Editing a minibinder against a VOC family protein

We began with an 86-residue minibinder that laid a three-stranded sheet against its target, a VOC family protein from Microbacteriaceae. Structures and binding outcomes alike were computed, and none was measured.

Target: MRSSLHHIGITVSNIDEAIRFYSAVSAGSATGPLIKSGPAVEAVTGASGAQIAQAFVTPAGGGAVIELLEYRGAPGDPIDPQPSRVGSCHAALIVADLDDALARAATLGVAPTSAPQVATQGPLEGWRYVYLIGPDEVRLELLEAPQPREHSVPHCPSRPHPATSAMLA

Starting binder: MTAQQQELRDTLREVTKEAIKNGSSNDALAARALEVSKEVYGTENVDLDLKATDLGFIFFVYNKDTKILIVYWFPLKKLLAEIAAE

Structure prediction before any mutation:
Amino acid sequence: MRSSLHHIGITVSNIDEAIRFYSAVSAGSATGPLIKSGPAVEAVTGASGAQIAQAFVTPAGGGAVIELLEYRGAPGDPIDPQPSRVGSCHAALIVADLDDALARAATLGVAPTSAPQVATQGPLEGWRYVYLIGPDEVRLELLEAPQPREHSVPHCPSRPHPATSAMLA
Amino acid sequence: MTAQQQELRDTLREVTKEAIKNGSSNDALAARALEVSKEVYGTENVDLDLKATDLGFIFFVYNKDTKILIVYWFPLKKLLAEIAAE
């Protein structure tokens, strides 16, 4: 058995809002929320009487899931969302069509933080990527794999990968 | 996708195309979508929300019995192309 990533966990202030956002952007599904409490939850959180609402969002393409957690009764403070802060992290979702995913986000009133970029080096070279800001100011990255290169089509060789962009988020 | 999930997607796509052709309001579309979702799932325990713009339609369909939410997205341009091809 090999190690694999099961999920990315995101603590949110409103789990119902977060379920809708992450399910819509990923064109996926969700289970929950499940309300958890009791000694194990108190031990893990260090908070007496804590309740946790938990949900899992499964992107349409499968793979690792997004775990959403809302701490009820004793919620913590929001983190600083600036991407340059040491220890910050974000989830990255592979989407089949980046323009379509951006249309879904726009239907929810969410715009990307910049125009889509094309990675110019590294293991994601040729991938398109862009960032969204989700609930609670949590950054989310969207990725689109490069389209296979069309070889020698007589009338339309015209879909080159977009030129040059930095890979860094 | 399960057979039931596929049936719901297909049904919601057709209901949405009919709403466009008839000039139905988003509220009327959501009410009809809820009706068909209950029929496909075989339960009254369904919540539905619709977000719609000139880009397309997002349906959030929650089955309260299974506690599974499924999202269906129909881009407007694709719906219009399908209607035109009919």

The binder's third strand paired with the target's backbone at Gly28, Ala30 and Gly32, while the sheet's face covered target helices around Arg20 and Arg104. At each step a script edited the baseline, the best design so far. Edited residues are always the binder's, and their contact partners the target's.

The first step changed alanine 52 to leucine, phenylalanine 60 to arginine and lysine 67 to glutamate. Ala52 had no steady partner, Phe60 rested on Arg20, Ala24 and Leu108, and Lys67 paired with Gly32 through its backbone. Carrying these edits, the binder was predicted to bind far worse, and could not be placed reliably. A positive charge beside Arg20 may have contributed.

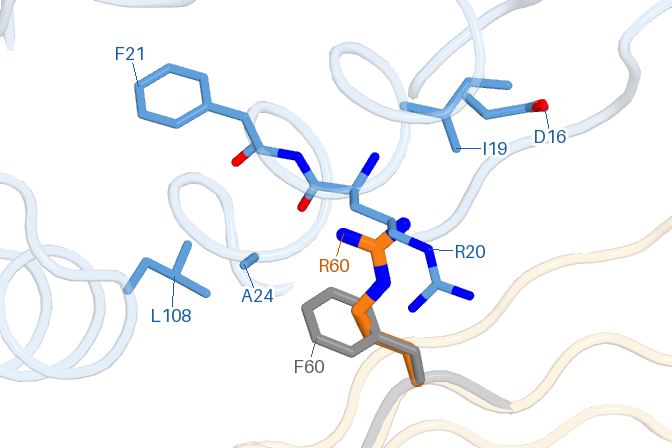
Phenylalanine 60 to arginine, overlaid on the earlier pose near Arg20, Ala24 and Leu108, with the old side chain gray, the new orange and target residues blue. Only one of the repeated predictions is pictured each time, with dashes for its possible hydrogen bonds; some don't hold up in repeat predictions, and the text doesn't count them.

Next came lysine 51 to glutamate, isoleucine 58 to glutamine, phenylalanine 60 to tryptophan and isoleucine 70 to alanine. Lys51 grazed Thr107 and Leu108, Ile58 leaned on both and on Arg104, Phe60 lay against Ala24, and Ile70 met Ser29. Our calculations indicated that the set strongly disfavored complex formation, leaving the pose uncertain. Lost hydrophobic contact at 58 was one possible cause.

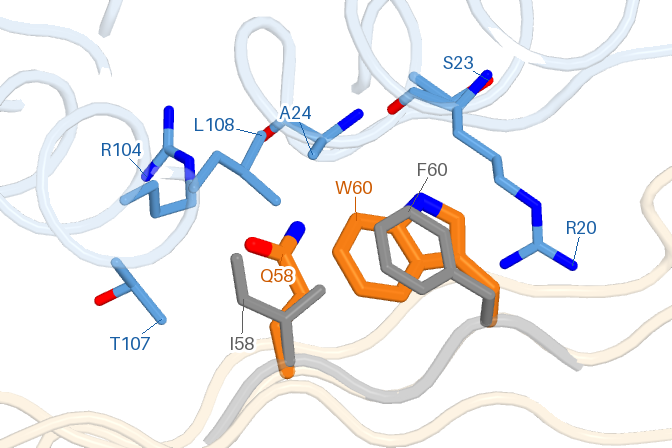
Phenylalanine 60 to tryptophan and isoleucine 58 to glutamine, overlaid on the earlier pose near Arg20, Ala24 and Leu108.

We then changed aspartate 49 to arginine, at a salt bridge with Arg20. The modeled complex suggested much looser binding, with no dependable placement. The edit probably turned attraction into repulsion.

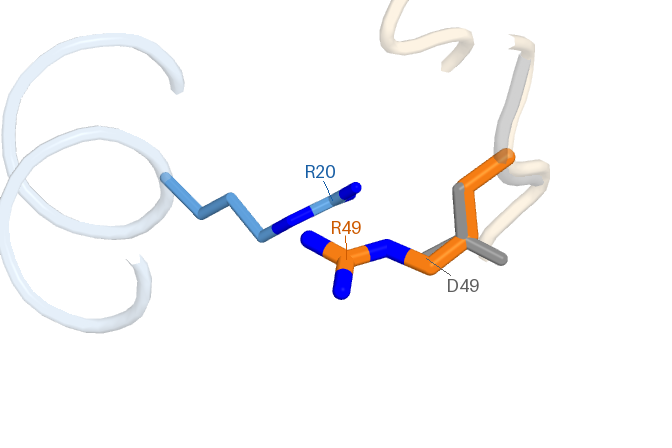
Aspartate 49 to arginine, overlaid on the earlier pose beside Arg20.

Step four combined phenylalanine 60 to isoleucine, valine 71 to threonine and tryptophan 73 to phenylalanine. Phe60 and Val71 both touched Ala24, while Trp73 hydrogen-bonded to Asp100 and covered Ala103, Arg104 and Thr107. This binder was predicted to bind far worse and had no settled pose. Phenylalanine lacks tryptophan's hydrogen-bond donor, though any of the edits could have mattered.

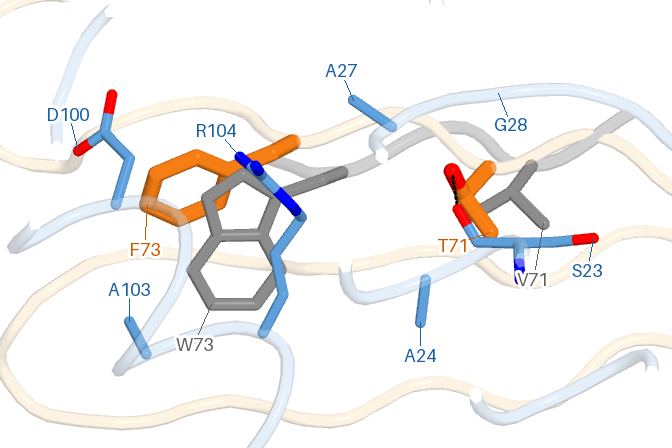
Tryptophan 73 to phenylalanine and valine 71 to threonine, with Ser23, Ala24, Asp100 and Arg104.

Step five brought isoleucine 58 to phenylalanine, phenylalanine 60 to proline, isoleucine 68 to leucine and proline 75 to asparagine. Ile58 and Phe60 shared Leu108, Ile68 brushed Ala30 and Thr31, and Pro75 brushed Asp100. Calculations indicated that these edits strongly disfavored the complex, whose arrangement was unresolved. Proline, lacking a backbone NH, may have disrupted the middle strand.

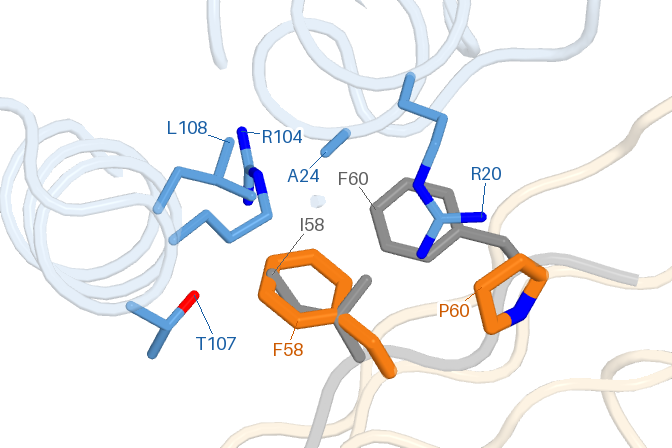
Isoleucine 58 to phenylalanine and phenylalanine 60 to proline, with Arg20, Arg104 and Leu108.

We next tried phenylalanine 60 to valine, isoleucine 68 to threonine and proline 75 to aspartate, replacing the ring against Ala24 and those same light contacts. The model suggested greatly loosened binding and offered no trustworthy pose. Valine may have left a gap, and aspartate may have repelled Asp100.

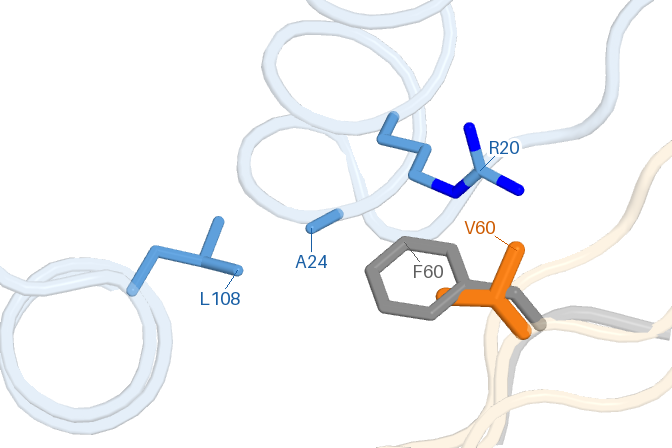
Phenylalanine 60 to valine, with Arg20, Ala24 and Leu108.

Step seven was leucine 69 to phenylalanine, where the leucine's backbone paired with Ala30. Carrying it, the binder was predicted to bind better, and it became the baseline. The ring kept that pairing and reached Ile19, Arg20, Ser23 and Ala30, although the binder's Trp73 eased off Asp100. Burying more surface likely helped.

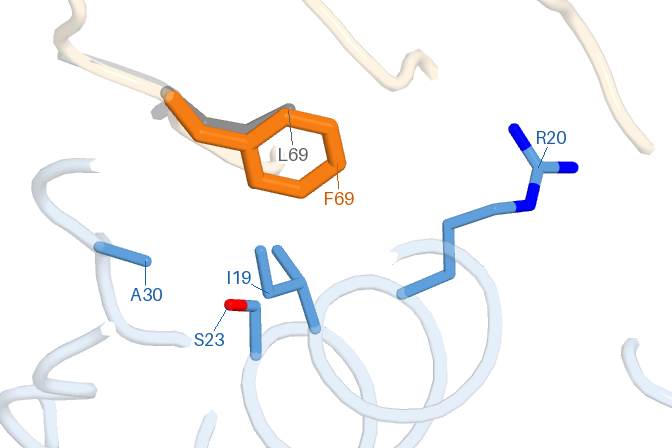
Leucine 69 to phenylalanine, with Ile19, Arg20, Ser23 and Ala30.

Then came valine 71 to lysine. The valine sat against Ser23 and Ala24, its backbone paired with Gly28. Our calculations indicated that lysine strongly disfavored complex formation, and the placement became unreliable. A long, charged side chain probably did not fit so close to the helix.

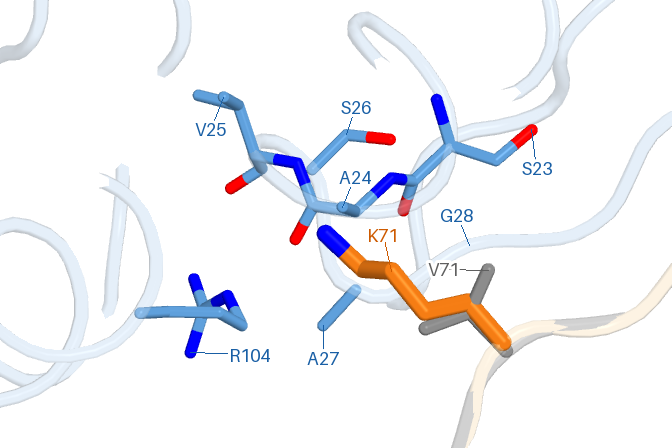
Valine 71 to lysine, overlaid on the earlier pose near Ser23, Ala24 and Gly28.

Step nine joined lysine 67 to arginine, phenylalanine 69 to leucine and valine 71 to serine. The old residues paired with Gly32, Ala30 and Gly28, with Phe69 and Val71 also touching Ser23. The modeled complex suggested tighter binding, and all three edits entered the baseline. Arg67 now lay against Gly32, Leu69 touched Ile19, and Ser71 hydrogen-bonded to the backbone of Ser23 and Gly28. A small polar residue may suit that cramped spot, but no edit was isolated.

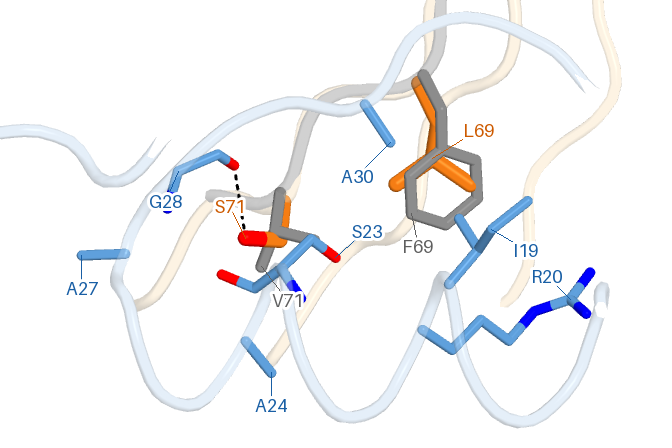
Phenylalanine 69 to leucine and valine 71 to serine, with Ile19, Ser23, Gly28 and Ala30.

We followed with leucine 55 to glutamine, phenylalanine 60 to histidine, tyrosine 62 to asparagine and serine 71 to tyrosine. Leu55 touched Ala103, Phe60 covered Ala24, Tyr62 bonded to Gly32's backbone, and Ser71 nestled against Ser23. With these edits, predicted binding was far worse and the pose indeterminate. Crowding at 71 was one plausible reason.

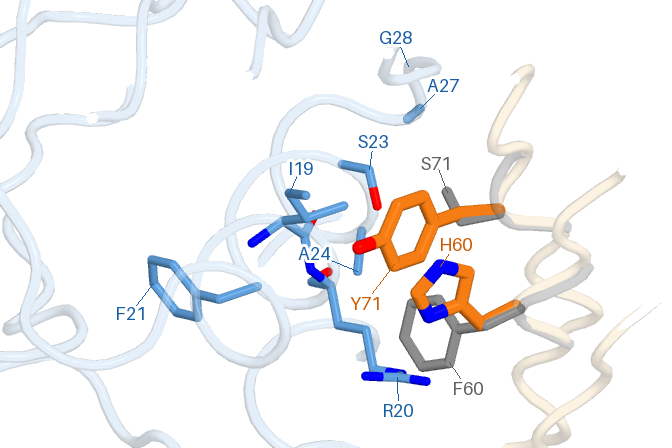
Serine 71 to tyrosine and phenylalanine 60 to histidine, overlaid on the earlier pose near Arg20, Ser23 and Gly28.

Step eleven made phenylalanine 60 to methionine, leucine 69 to glutamine and proline 75 to isoleucine, at contacts with Leu108, Ile19 and, faintly, Asp100, respectively. Calculations indicated that the combination strongly disfavored association, with no credible arrangement emerging. Losing the ring and putting an amide beside Ile19 could both have hurt.

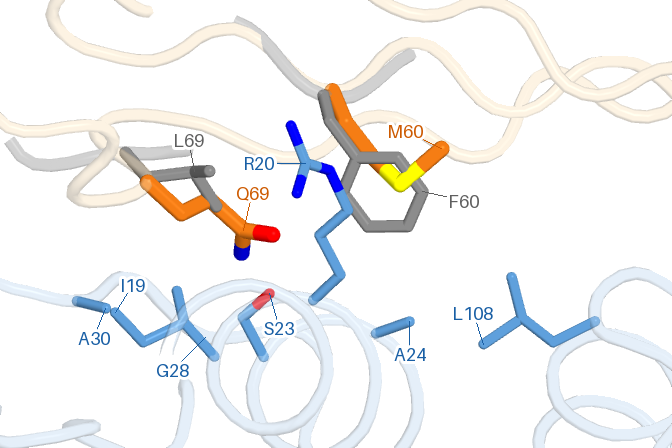
Leucine 69 to glutamine and phenylalanine 60 to methionine, overlaid on the earlier pose near Ile19, Arg20 and Leu108.

Next was isoleucine 70 to valine, at the contact with Ser29. The modeled complex suggested essentially unchanged binding, so the baseline stayed. Valine only skimmed Gly28 and Ser29, implying that this contact contributed little.

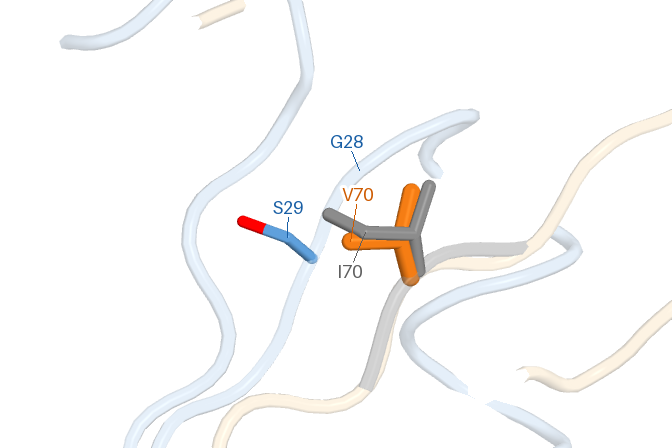
Isoleucine 70 to valine, with Gly28 and Ser29.

Step thirteen combined lysine 51 to glutamate, phenylalanine 60 to tryptophan, tyrosine 62 to arginine and isoleucine 70 to valine. The old residues met Leu108, the patch around Ala24, Gly32's backbone and Ser29, respectively. Carrying these edits, the binder was predicted to bind better, and it became the baseline. Glu51 formed a salt bridge with Arg20 and touched Thr107. Trp60 kept the old ring's contacts and added hydrogen bonds to Ser23 and Arg20's backbone. Arg62 preserved the Gly32 bond, and Val70 made only slight contact. The new polar interactions probably helped, though the credit cannot be divided. Glu51 and Trp60 had also appeared in step two, which points suspicion there toward Gln58 or Ala70.

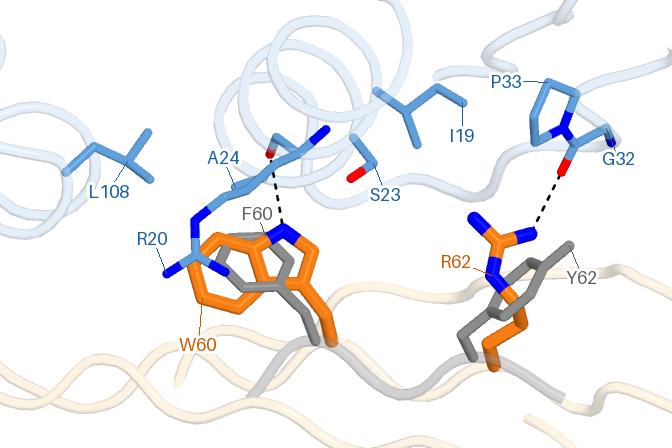
Phenylalanine 60 to tryptophan and tyrosine 62 to arginine, with Arg20, Ser23, Gly32 and Leu108.

We then made isoleucine 58 to alanine, where isoleucine rested on Thr107 and Leu108. Our calculations indicated that this strongly disfavored complex formation. Alanine scarcely reached Thr107, and the binder's Trp60 lost its bond to Ser23. Isoleucine's bulk apparently both filled space and supported its neighbor.

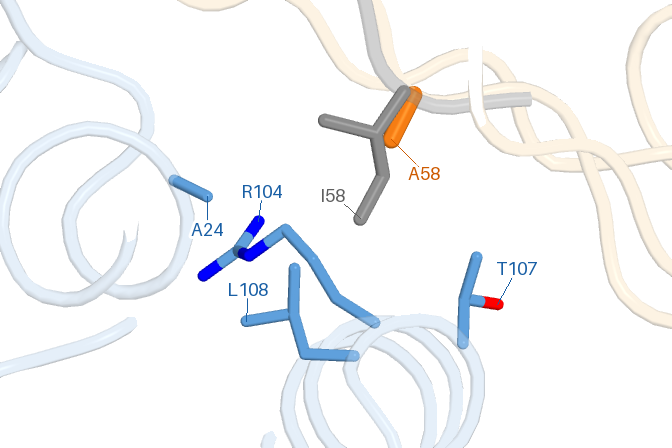
Isoleucine 58 to alanine, with Thr107 and Leu108.

Step fifteen was tryptophan 73 to aspartate, replacing the ring that bonded to Asp100 and spanned Ala103, Arg104 and Thr107. The modeled complex suggested much looser binding. Asp73 formed a salt bridge with Arg104, and the binder's Lys78 another with Asp100, but these apparently could not replace the ring's broad coverage.

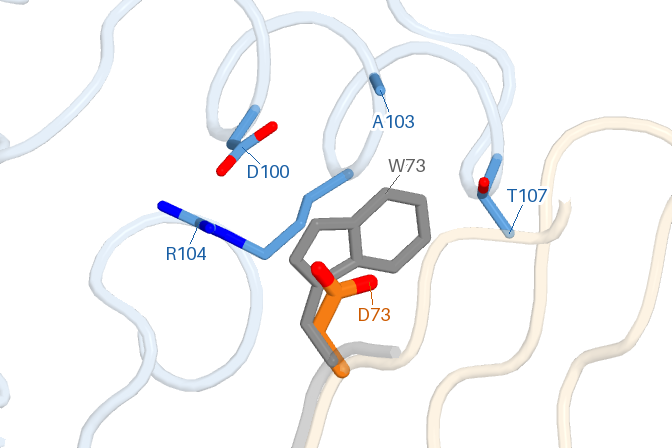
Tryptophan 73 to aspartate, with Asp100, Ala103, Arg104 and Thr107.

Then came leucine 55 to glutamine, tryptophan 60 to phenylalanine, arginine 67 to lysine and leucine 69 to histidine. Leu55 touched Ala103, Trp60 bonded to Arg20 and Ser23, Arg67 to Gly32 and Pro33, and Leu69 met Ile19 and Ala30. This binder was predicted to bind far worse. Gln55 made only glancing contact, Phe60 lacked tryptophan's hydrogen bonds, and Lys67 lost Pro33. Together these losses likely outweighed His69's new bond to Gly32.

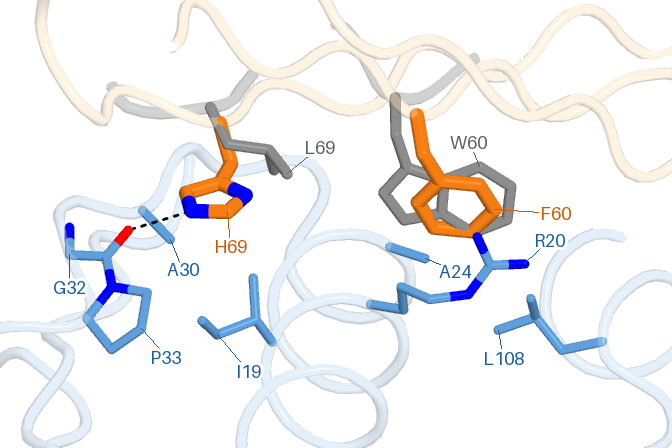
Leucine 69 to histidine and tryptophan 60 to phenylalanine, with Ile19, Arg20, Ala30 and Gly32.

Step seventeen was tryptophan 73 to glutamate, again at the ring spanning Asp100 to Thr107. Calculations indicated that it strongly disfavored the complex. Glu73 touched only Arg104, though the binder's Lys78 again bridged to Asp100. A longer acid seemed no better able to stand in for the ring.

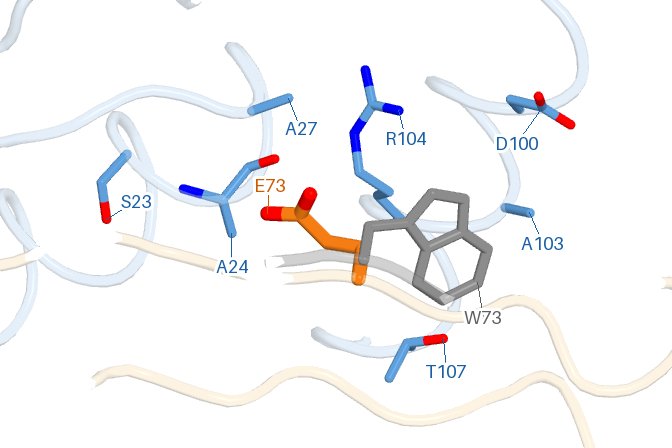
Tryptophan 73 to glutamate, with Asp100, Ala103, Arg104 and Thr107.

The best design was therefore that of step thirteen, predicted to bind far better than the start, with a confidently modeled interface. It carried Glu51, Trp60, Arg62, Arg67, Val70 and Ser71.

Its sequence: MTAQQQELRDTLREVTKEAIKNGSSNDALAARALEVSKEVYGTENVDLDLEATDLGFIFWVRNKDTRILVSYWFPLKKLLAEIAAE

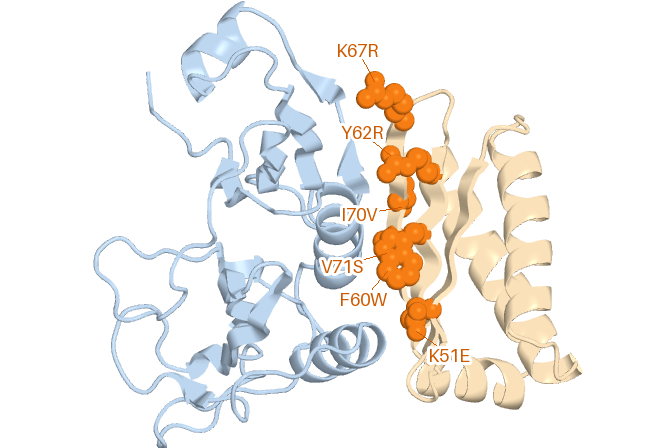
The final complex, with the target pale blue, the binder pale orange and changed side chains as orange spheres.

For this target, the predictions favored a binder strand paired with the backbone from Gly28 to Gly32, with leucine or phenylalanine at 69 facing Ile19 and a small residue such as serine at 71. They favored tryptophan at 73 across Asp100 to Thr107, hydrophobic bulk at 58 against Leu108, and an acid at 49 facing Arg20. Tryptophan at 60, glutamate at 51 and arginines at 62 and 67 were favored only in combinations. They argued against arginine at 49, lysine at 71, shrinking 58 to alanine, and trading the ring at 73 for an acid, even one that gains a salt bridge.